# Minibinder design against a bacterial glyoxalase/bleomycin resistance/extradiol dioxygenase family protein

Target sequence: MTDNNQPVQPPVLGGPCPYLSVQGAAKASDFYVEALGAREVMRMPPDDKGRYMHIHLVINGGSLMLADVFPEHGHPWEKPAGMTLHLAVADVDAAFDKAIKAGAEVVLPPQDMFWGDRYGQFRDPFGVLWSMGAPQKKS

Starting binder: SRNVPESELIEFRMDFNLFRDIVRSRPGEVYEYASDMMKQHPTDDGNVRLYISEEFADFLKKFQ

This is the structural model for those sequences.
Amino acid sequence: MTDNNQPVQPPVLGGPCPYLSVQGAAKASDFYVEALGAREVMRMPPDDKGRYMHIHLVINGGSLMLADVFPEHGHPWEKPAGMTLHLAVADVDAAFDKAIKAGAEVVLPPQDMFWGDRYGQFRDPFGVLWSMGAPQKKS
Amino acid sequence: SRNVPESELIEFRMDFNLFRDIVRSRPGEVYEYASDMMKQHPTDDGNVRLYISEEFADFLKKFQ
Repeated sequence: MTDNNQPVQPPVLGGPCPYLSVQGAAKASDFYVEALGAREVMRMPPDDKGRYMHIHLVINGGSLMLADVFPEHGHPWEKPAGMTLHLAVADVDAAFDKAIKAGAEVVLPPQDMFWGDRYGQFRDPFGVLWSMGAPQKKS
Repeated sequence: SRNVPESELIEFRMDFNLFRDIVRSRPGEVYEYASDMMKQHPTDDGNVRLYISEEFADFLKKFQ
């Protein structure tokens, strides 16, 4: 069925859906689209300061949501901590290189790990820690 | 495929954190209305001013 009607919004995909509070949500969306192959589904209009309370991305089969910080409403910025967002990807080296070229900082270069994966970690420009992994291609 | 004319948009006011929670919990429904033009302006009293369709305002009133 072909549906030209744009009022239907994609549902939130399953699993935990990370909701990131970042400094510069529009710039973060641009980065995730460019660096990680995300697709932007929707963004609410910004306020007069250019801040977004909600941007919805789809990445790697799941949802990732973003907001700017709103300290005056009890939502100050805090550096992301205590978590790593993991992406299972087909080609770790290619995906990792793409993220670094878009502005991420290497934390652990892609390498063959003792548990059988090709694995690496990077930190994005918004302070979020990511990891990428795939089974090694050969035994 | 309908666009609400700008002249039919109204100013609607509600608690900022309530609106934020509605957006987070019901994105599919919110997105249908947010295809209409809207503007948000947080206020010093913990509210947000929205420039939205009457339909969207009616939807939001259900949560107040």

All structures and binding effects described here are computed, and none is measured.

## Round 1: Y31E

With Y31E, the binder's predicted association with the target improves. In the binder's second helix, Tyr31 lies against target Met42 and hydrogen-bonds to target His54 and His56. Glu31 keeps these interactions with a smaller side chain whose carboxylate suits histidine donors. Binder Arg20 and Val23 also gain contact with target Met53, and binder Pro27 with target Met65, so the shorter residue may let the helices seat more closely. Glu31 is carried forward.

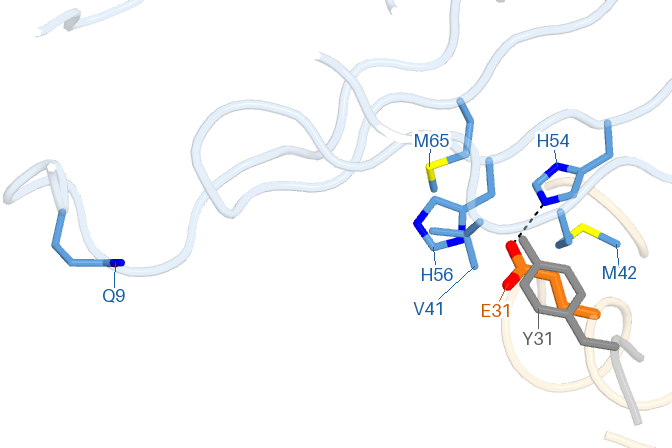
Y31E near target Met42, His54 and His56, with the old side chain in gray, the new one in orange and target residues in blue. These views use one predicted model apiece and draw its polar contacts as dashes; a bond that most other predictions lack is treated as absent in the text.

## Round 2: F19L

Benchmarked against the incumbent, F19L ranks about equally for predicted binding. Phe19, in the binder's first helix, touches target Met44 and Met53. Leucine reaches only Met53, and binder Val30 also loses Met44. A smaller hydrophobic side chain appears sufficient here, but it offers no advantage and Phe19 stays.

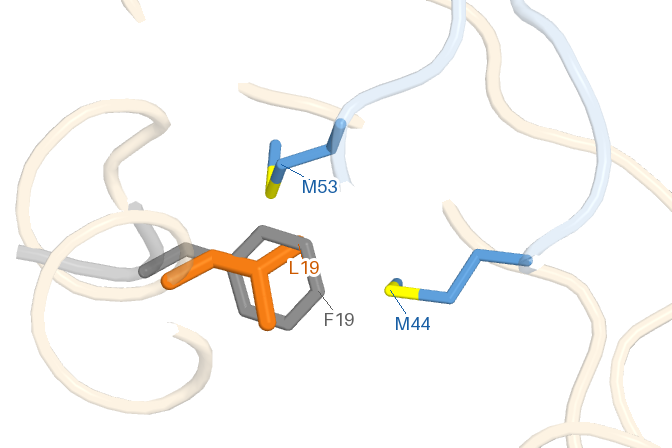
F19L beside target Met44 and Met53.

## Round 3: F16Y

Carrying F16Y, the binder is predicted to bind less readily. Either ring at this first-helix position rests against target Met53, Phe70 and His73. With tyrosine, however, binder Asn17 loses its hydrogen bond to the target His73 backbone, Arg20 loses its bond to target His75, and Val23 leaves target Met53. Accommodating the added hydroxyl probably shifts the helix. Phe16 is retained.

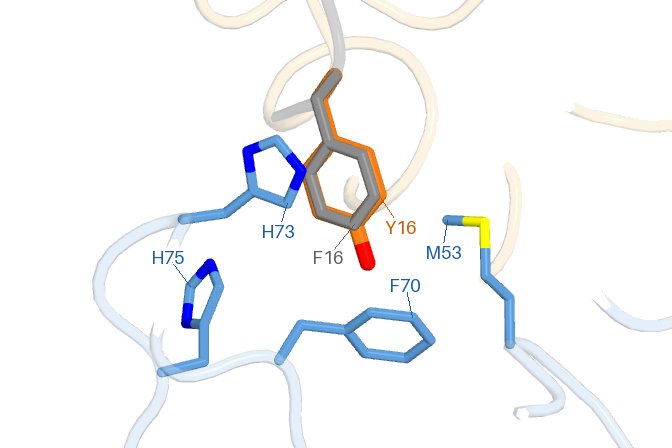
F16Y among target Met53, Phe70, His73 and His75.

## Round 4: V23F

With V23F, modelled association deteriorates. Val23 sits on the binder's first helix against target Met44, Met53 and His54. Phenylalanine keeps Met44 and His54 but gives up Met53, while binder Val30 loses Met44. The larger residue thus makes less varied contact, which suggests a space better fitted to a compact side chain. The incumbent keeps Val23.

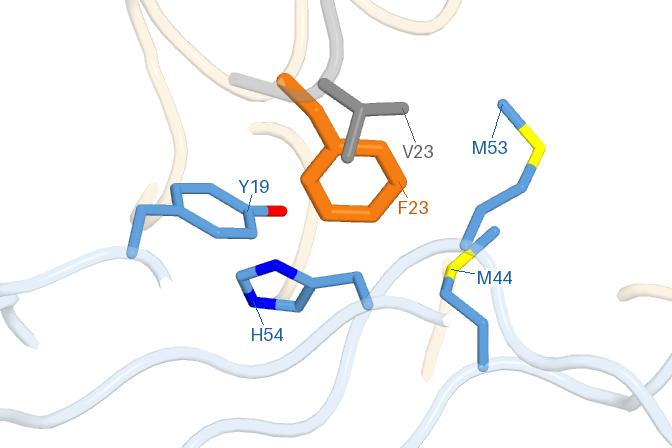
V23F with target Tyr19, Met44, Met53 and His54.

## Round 5: R24M

Set against the incumbent, R24M ranks about the same for computed binding. Binder Arg24, in the first helix, lies along target Tyr19, and methionine does likewise. A long, flexible side chain seems able to supply this contact without a positive charge. The replacement is not adopted.

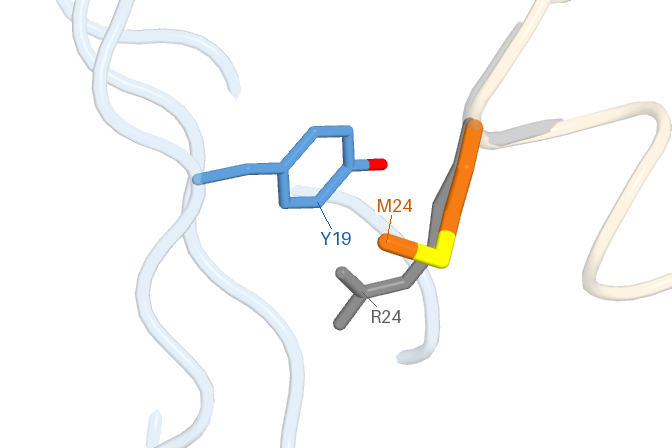
R24M beside target Tyr19, with the old binder laid onto the new pose.

## Round 6: M37W

The M37W binder is expected to bind about as before. Met37, in a binder loop, touches target Met44 and Pro45, whereas tryptophan finds no lasting partner on the target. Losing these contacts costs little, so position 37 appears peripheral. Met37 remains.

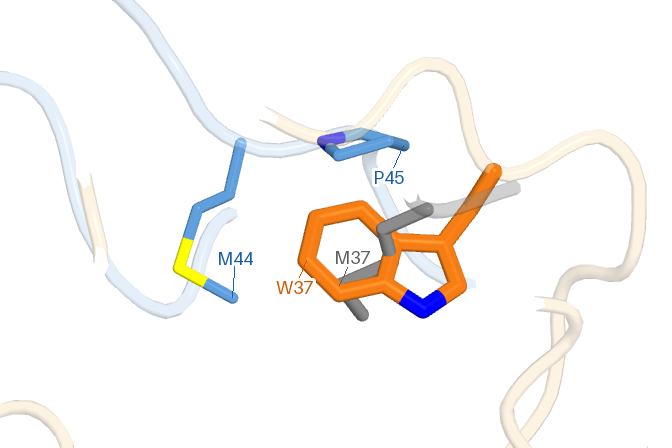
M37W near target Met44 and Pro45.

## Round 7: G28L

With G28L, predicted association improves. Gly28, in the binder's second helix, has no persistent target contact, and leucine only grazes target His56. So little contact hardly explains the gain. Leucine favors a helix much more than glycine does and may steady the segment that presents binder Glu31, though that is an inference. Leu28 joins Glu31 in the incumbent.

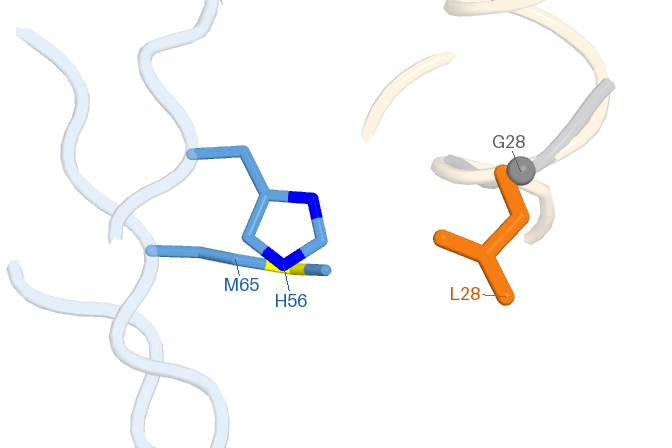
G28L near target His56 and Met65.

## Round 8: P27S

Compared with the incumbent, P27S ranks lower for predicted binding. Pro27, early in the binder's second helix, rests on target Met65, while serine only brushes Met65 and His54. Elsewhere, binder Arg24 gains a hydrogen bond to target Ser21 and Met37 gains contact with target Met44 and Pro45, but binder Met38 loses Pro45. In this background, the gains apparently do not make up for losing proline's rigid, nonpolar ring. Pro27 stays.

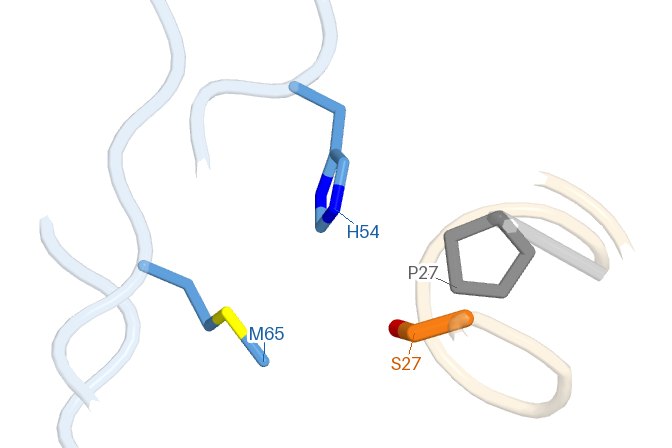
P27S beside target His54 and Met65.

## Round 9: R24Y

Carrying R24Y, the binder is predicted to bind far less readily. Tyrosine still meets target Tyr19, as binder Arg24 does, and the only contact lost is between binder Met38 and target Pro45. That does not account for so large a drop. Since methionine is tolerated here, the stiff, broad ring is a likelier cause than the missing charge. Arg24 is kept.

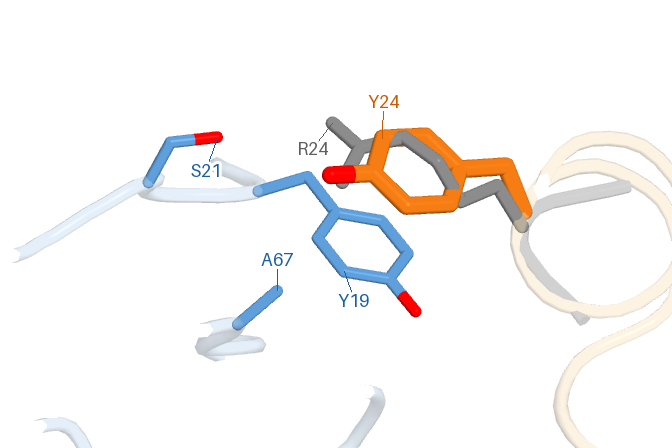
R24Y with target Tyr19, Ser21 and Ala67, the old binder laid onto the new pose.

## Round 10: L28K

With L28K, computed association deteriorates. The light touch of binder Leu28 on target His56 disappears, and lysine makes no stable contact in its place. Lysine is also comfortable in a helix, so helix preference alone is unlikely to explain leucine's advantage. Nonpolar surface may help here, or a positive charge may be unwelcome near the target histidines. Leu28 remains.

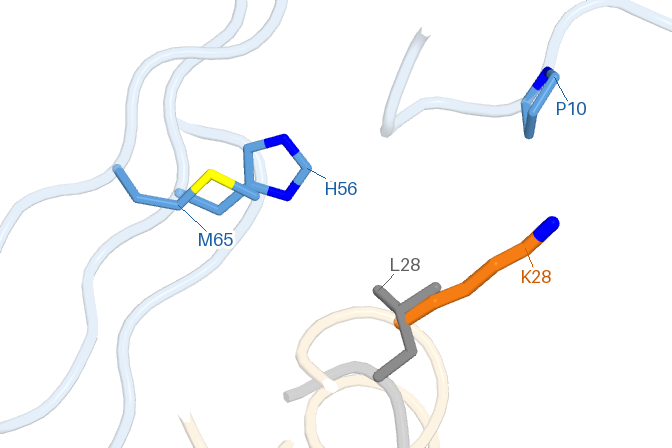
L28K near target Pro10, His56 and Met65.

## Round 11: Q40W

Benchmarked against the incumbent, Q40W ranks higher for predicted binding. Gln40, in the binder's second strand, hydrogen-bonds to the backbone of target Pro45 and touches target Pro46 and Asp47. Tryptophan preserves all of this and adds packing against target Pro45, Tyr52, Met53 and Phe70. The indole offers both a hydrogen-bond donor and a broad nonpolar face, a plausible match for this cluster of loop residues. Binder Arg24 also gains a hydrogen bond to target Ser21, while Val30 loses target Met44. Trp40 is carried forward with Leu28 and Glu31.

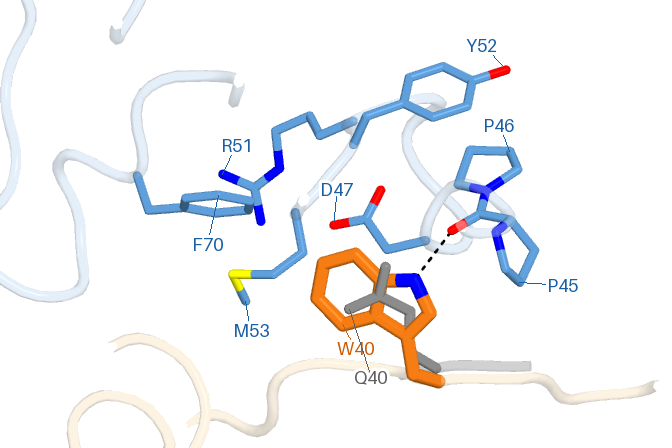
Q40W among target Pro45, Pro46, Asp47, Tyr52, Met53 and Phe70.

## Round 12: P27S

Given P27S, the binder that now has Trp40 is expected to bind much as before. Serine again trades proline's contact with target Met65 for glancing contact with Met65 and His54, and binder His41 loses its packing against target Asp48. The contacts do not show why the penalty of round 8 is absent, although Trp40 may make the interface less dependent on this position. With nothing gained, Pro27 stays.

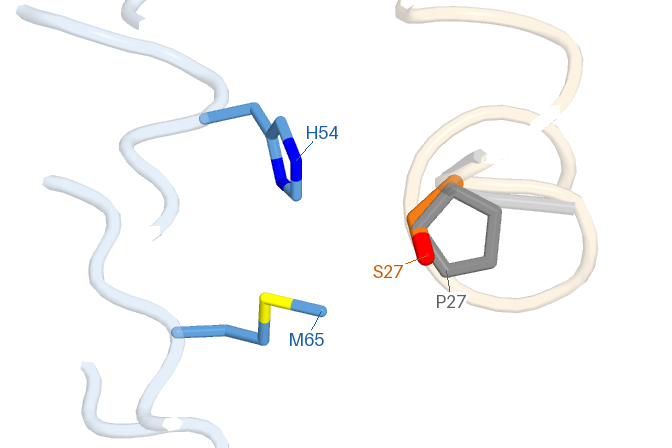
P27S next to target His54 and Met65.

## Round 13: N17Y

With N17Y, modelled association deteriorates sharply. Asn17, on the binder's first helix, hydrogen-bonds to target His75 and to the backbone of His73. Tyrosine keeps a bond to that backbone and lies against both histidines, but the bond to His75 is gone, and binder Trp40 loses target Tyr52. This target loop seems to favor a small amide with well-placed hydrogen bonds over added aromatic surface. Asn17 is retained.

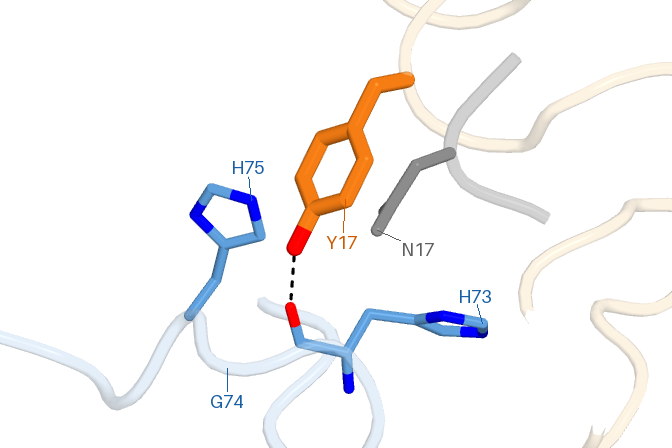
N17Y alongside target His73, Gly74 and His75.

## Round 14: E31K

Against the incumbent, E31K ranks lower for predicted binding. Lysine keeps the contact that binder Glu31 makes with target Met42, but loses both packing and hydrogen bonds with target His54 and His56. Binder Arg24 also loses its bond to target Ser21, while Val30 regains target Met44. Lysine's ammonium group cannot accept hydrogen bonds, which supports the view that these histidines favor an acceptor. Glu31 stays.

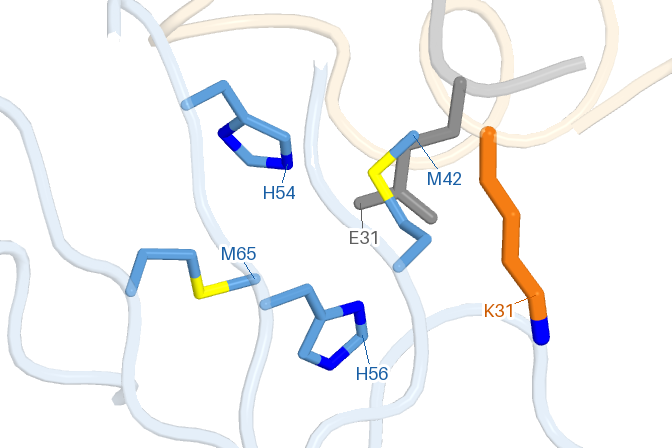
E31K with target Met42, His54, His56 and Met65.

## Round 15: E31Y

Returned to its starting residue by E31Y, the binder is predicted to bind far less readily. Tyrosine does not recover its original hydrogen bonds to target His54 and His56, and lies instead along target Met42, Arg43 and Met44. Binder Pro27 gains target His54 and Val30 gains Met44. However, binder Asn17 loses its bond to the target His73 backbone, Arg24 its bond to target Ser21, and Phe19 its contact with target Met44. With Leu28 and Trp40 present, the ring apparently no longer fits the histidine site, and the wider interface shifts. Glu31 is kept.

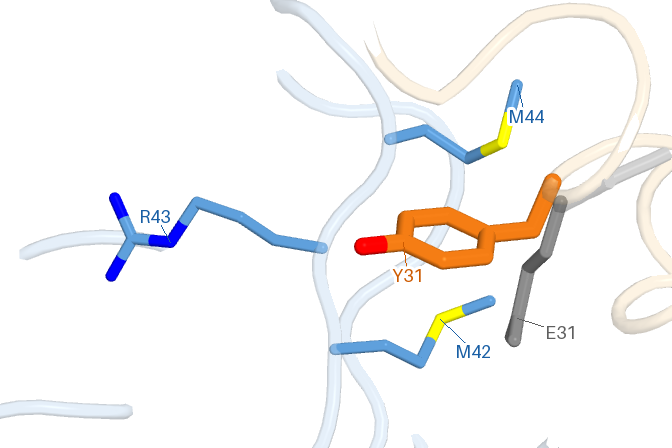
E31Y against target Met42, Arg43 and Met44, with the old binder laid onto the new pose.

## Round 16: P42W

With P42W, predicted association deteriorates. Binder Pro42, in the second strand, touches target Asp47 and His73. Tryptophan keeps His73 but exchanges Asp47 for target Glu72. Binder Val30 regains target Met44, while Trp40 loses target Tyr52. The added bulk, or the loss of proline's backbone restraint, may unsettle the strand that holds Trp40. Pro42 remains.

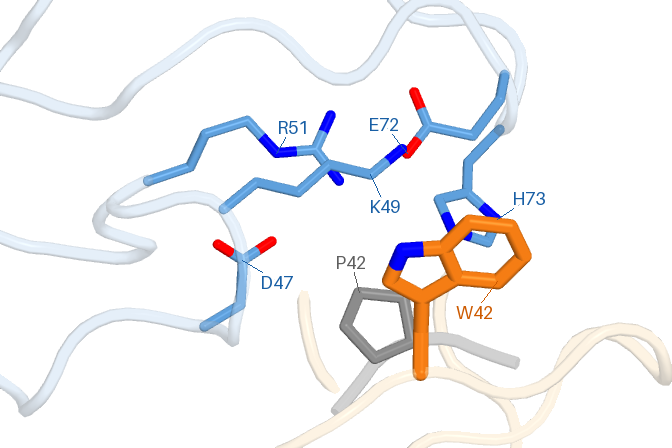
P42W near target Asp47, Glu72 and His73.

## Round 17: F16Y

Benchmarked against the present incumbent, F16Y ranks far lower for computed binding. As in round 3, the ring keeps its contacts with target Met53, Phe70 and His73, while binder Asn17 loses its hydrogen bond to the His73 backbone and binder Arg20 loses its bond to target His75. The same losses in both backgrounds strengthen the inference that the hydroxyl disturbs neighboring interactions. Phe16 stays.

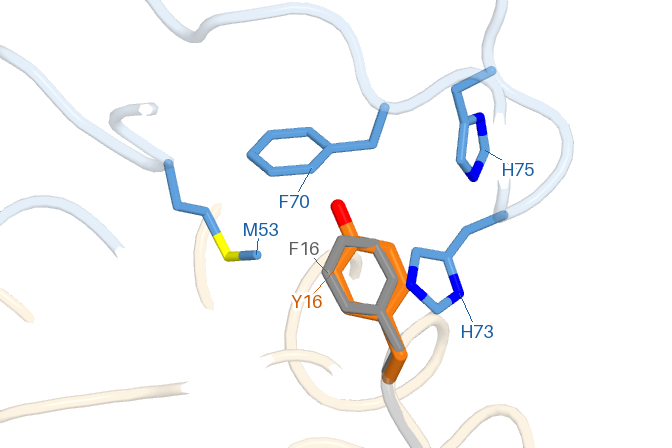
F16Y with target Met53, Phe70, His73 and His75.

## The final design and what the target favors

The best design overall is G28L/Y31E/Q40W. It ranks far above the starting binder for predicted binding, and its interface is modelled with confidence.

Final binder: SRNVPESELIEFRMDFNLFRDIVRSRPLEVEEYASDMMKWHPTDDGNVRLYISEEFADFLKKFQ

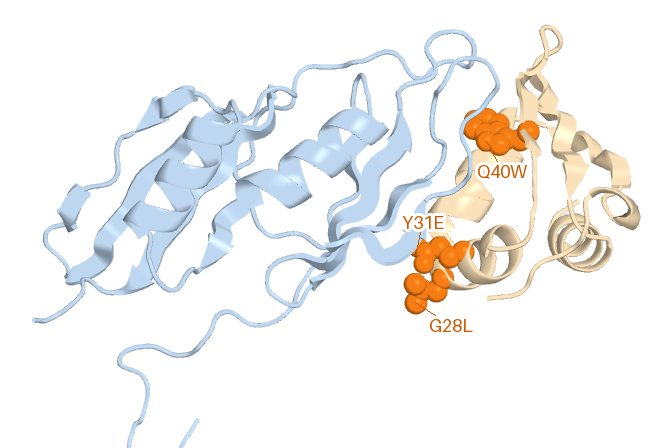
The whole final complex, with the target in pale blue, the binder in pale orange and the side chains that differ from the start as orange spheres.

The predictions favor a compact hydrogen-bond acceptor, glutamate, at binder position 31, facing target His54 and His56. At binder position 40 they favor tryptophan, which bonds to the target Pro45 backbone while reaching target Tyr52, Met53 and Phe70. Leucine is preferred to glycine or lysine at binder position 28, although it contributes little direct contact.

On the binder's first helix, the models favor phenylalanine at 16 and a small hydrophobic residue at 23, both against target Met53. They also favor asparagine at 17, which together with binder Arg20 secures the target's His73–His75 loop through hydrogen bonds. Binder position 24 suits a flexible chain along target Tyr19, and position 42 does better with proline than with tryptophan. There appears to be latitude for leucine at 19, tryptophan at 37 and, once Trp40 is present, serine at 27.

The replacements to avoid, according to these predictions, are tyrosine at binder positions 16, 17, 24 and 31, phenylalanine at 23, tryptophan at 42, and lysine at 28 or 31. Added aromatic bulk is favored only at position 40, where it extends the packing and preserves the existing hydrogen bond.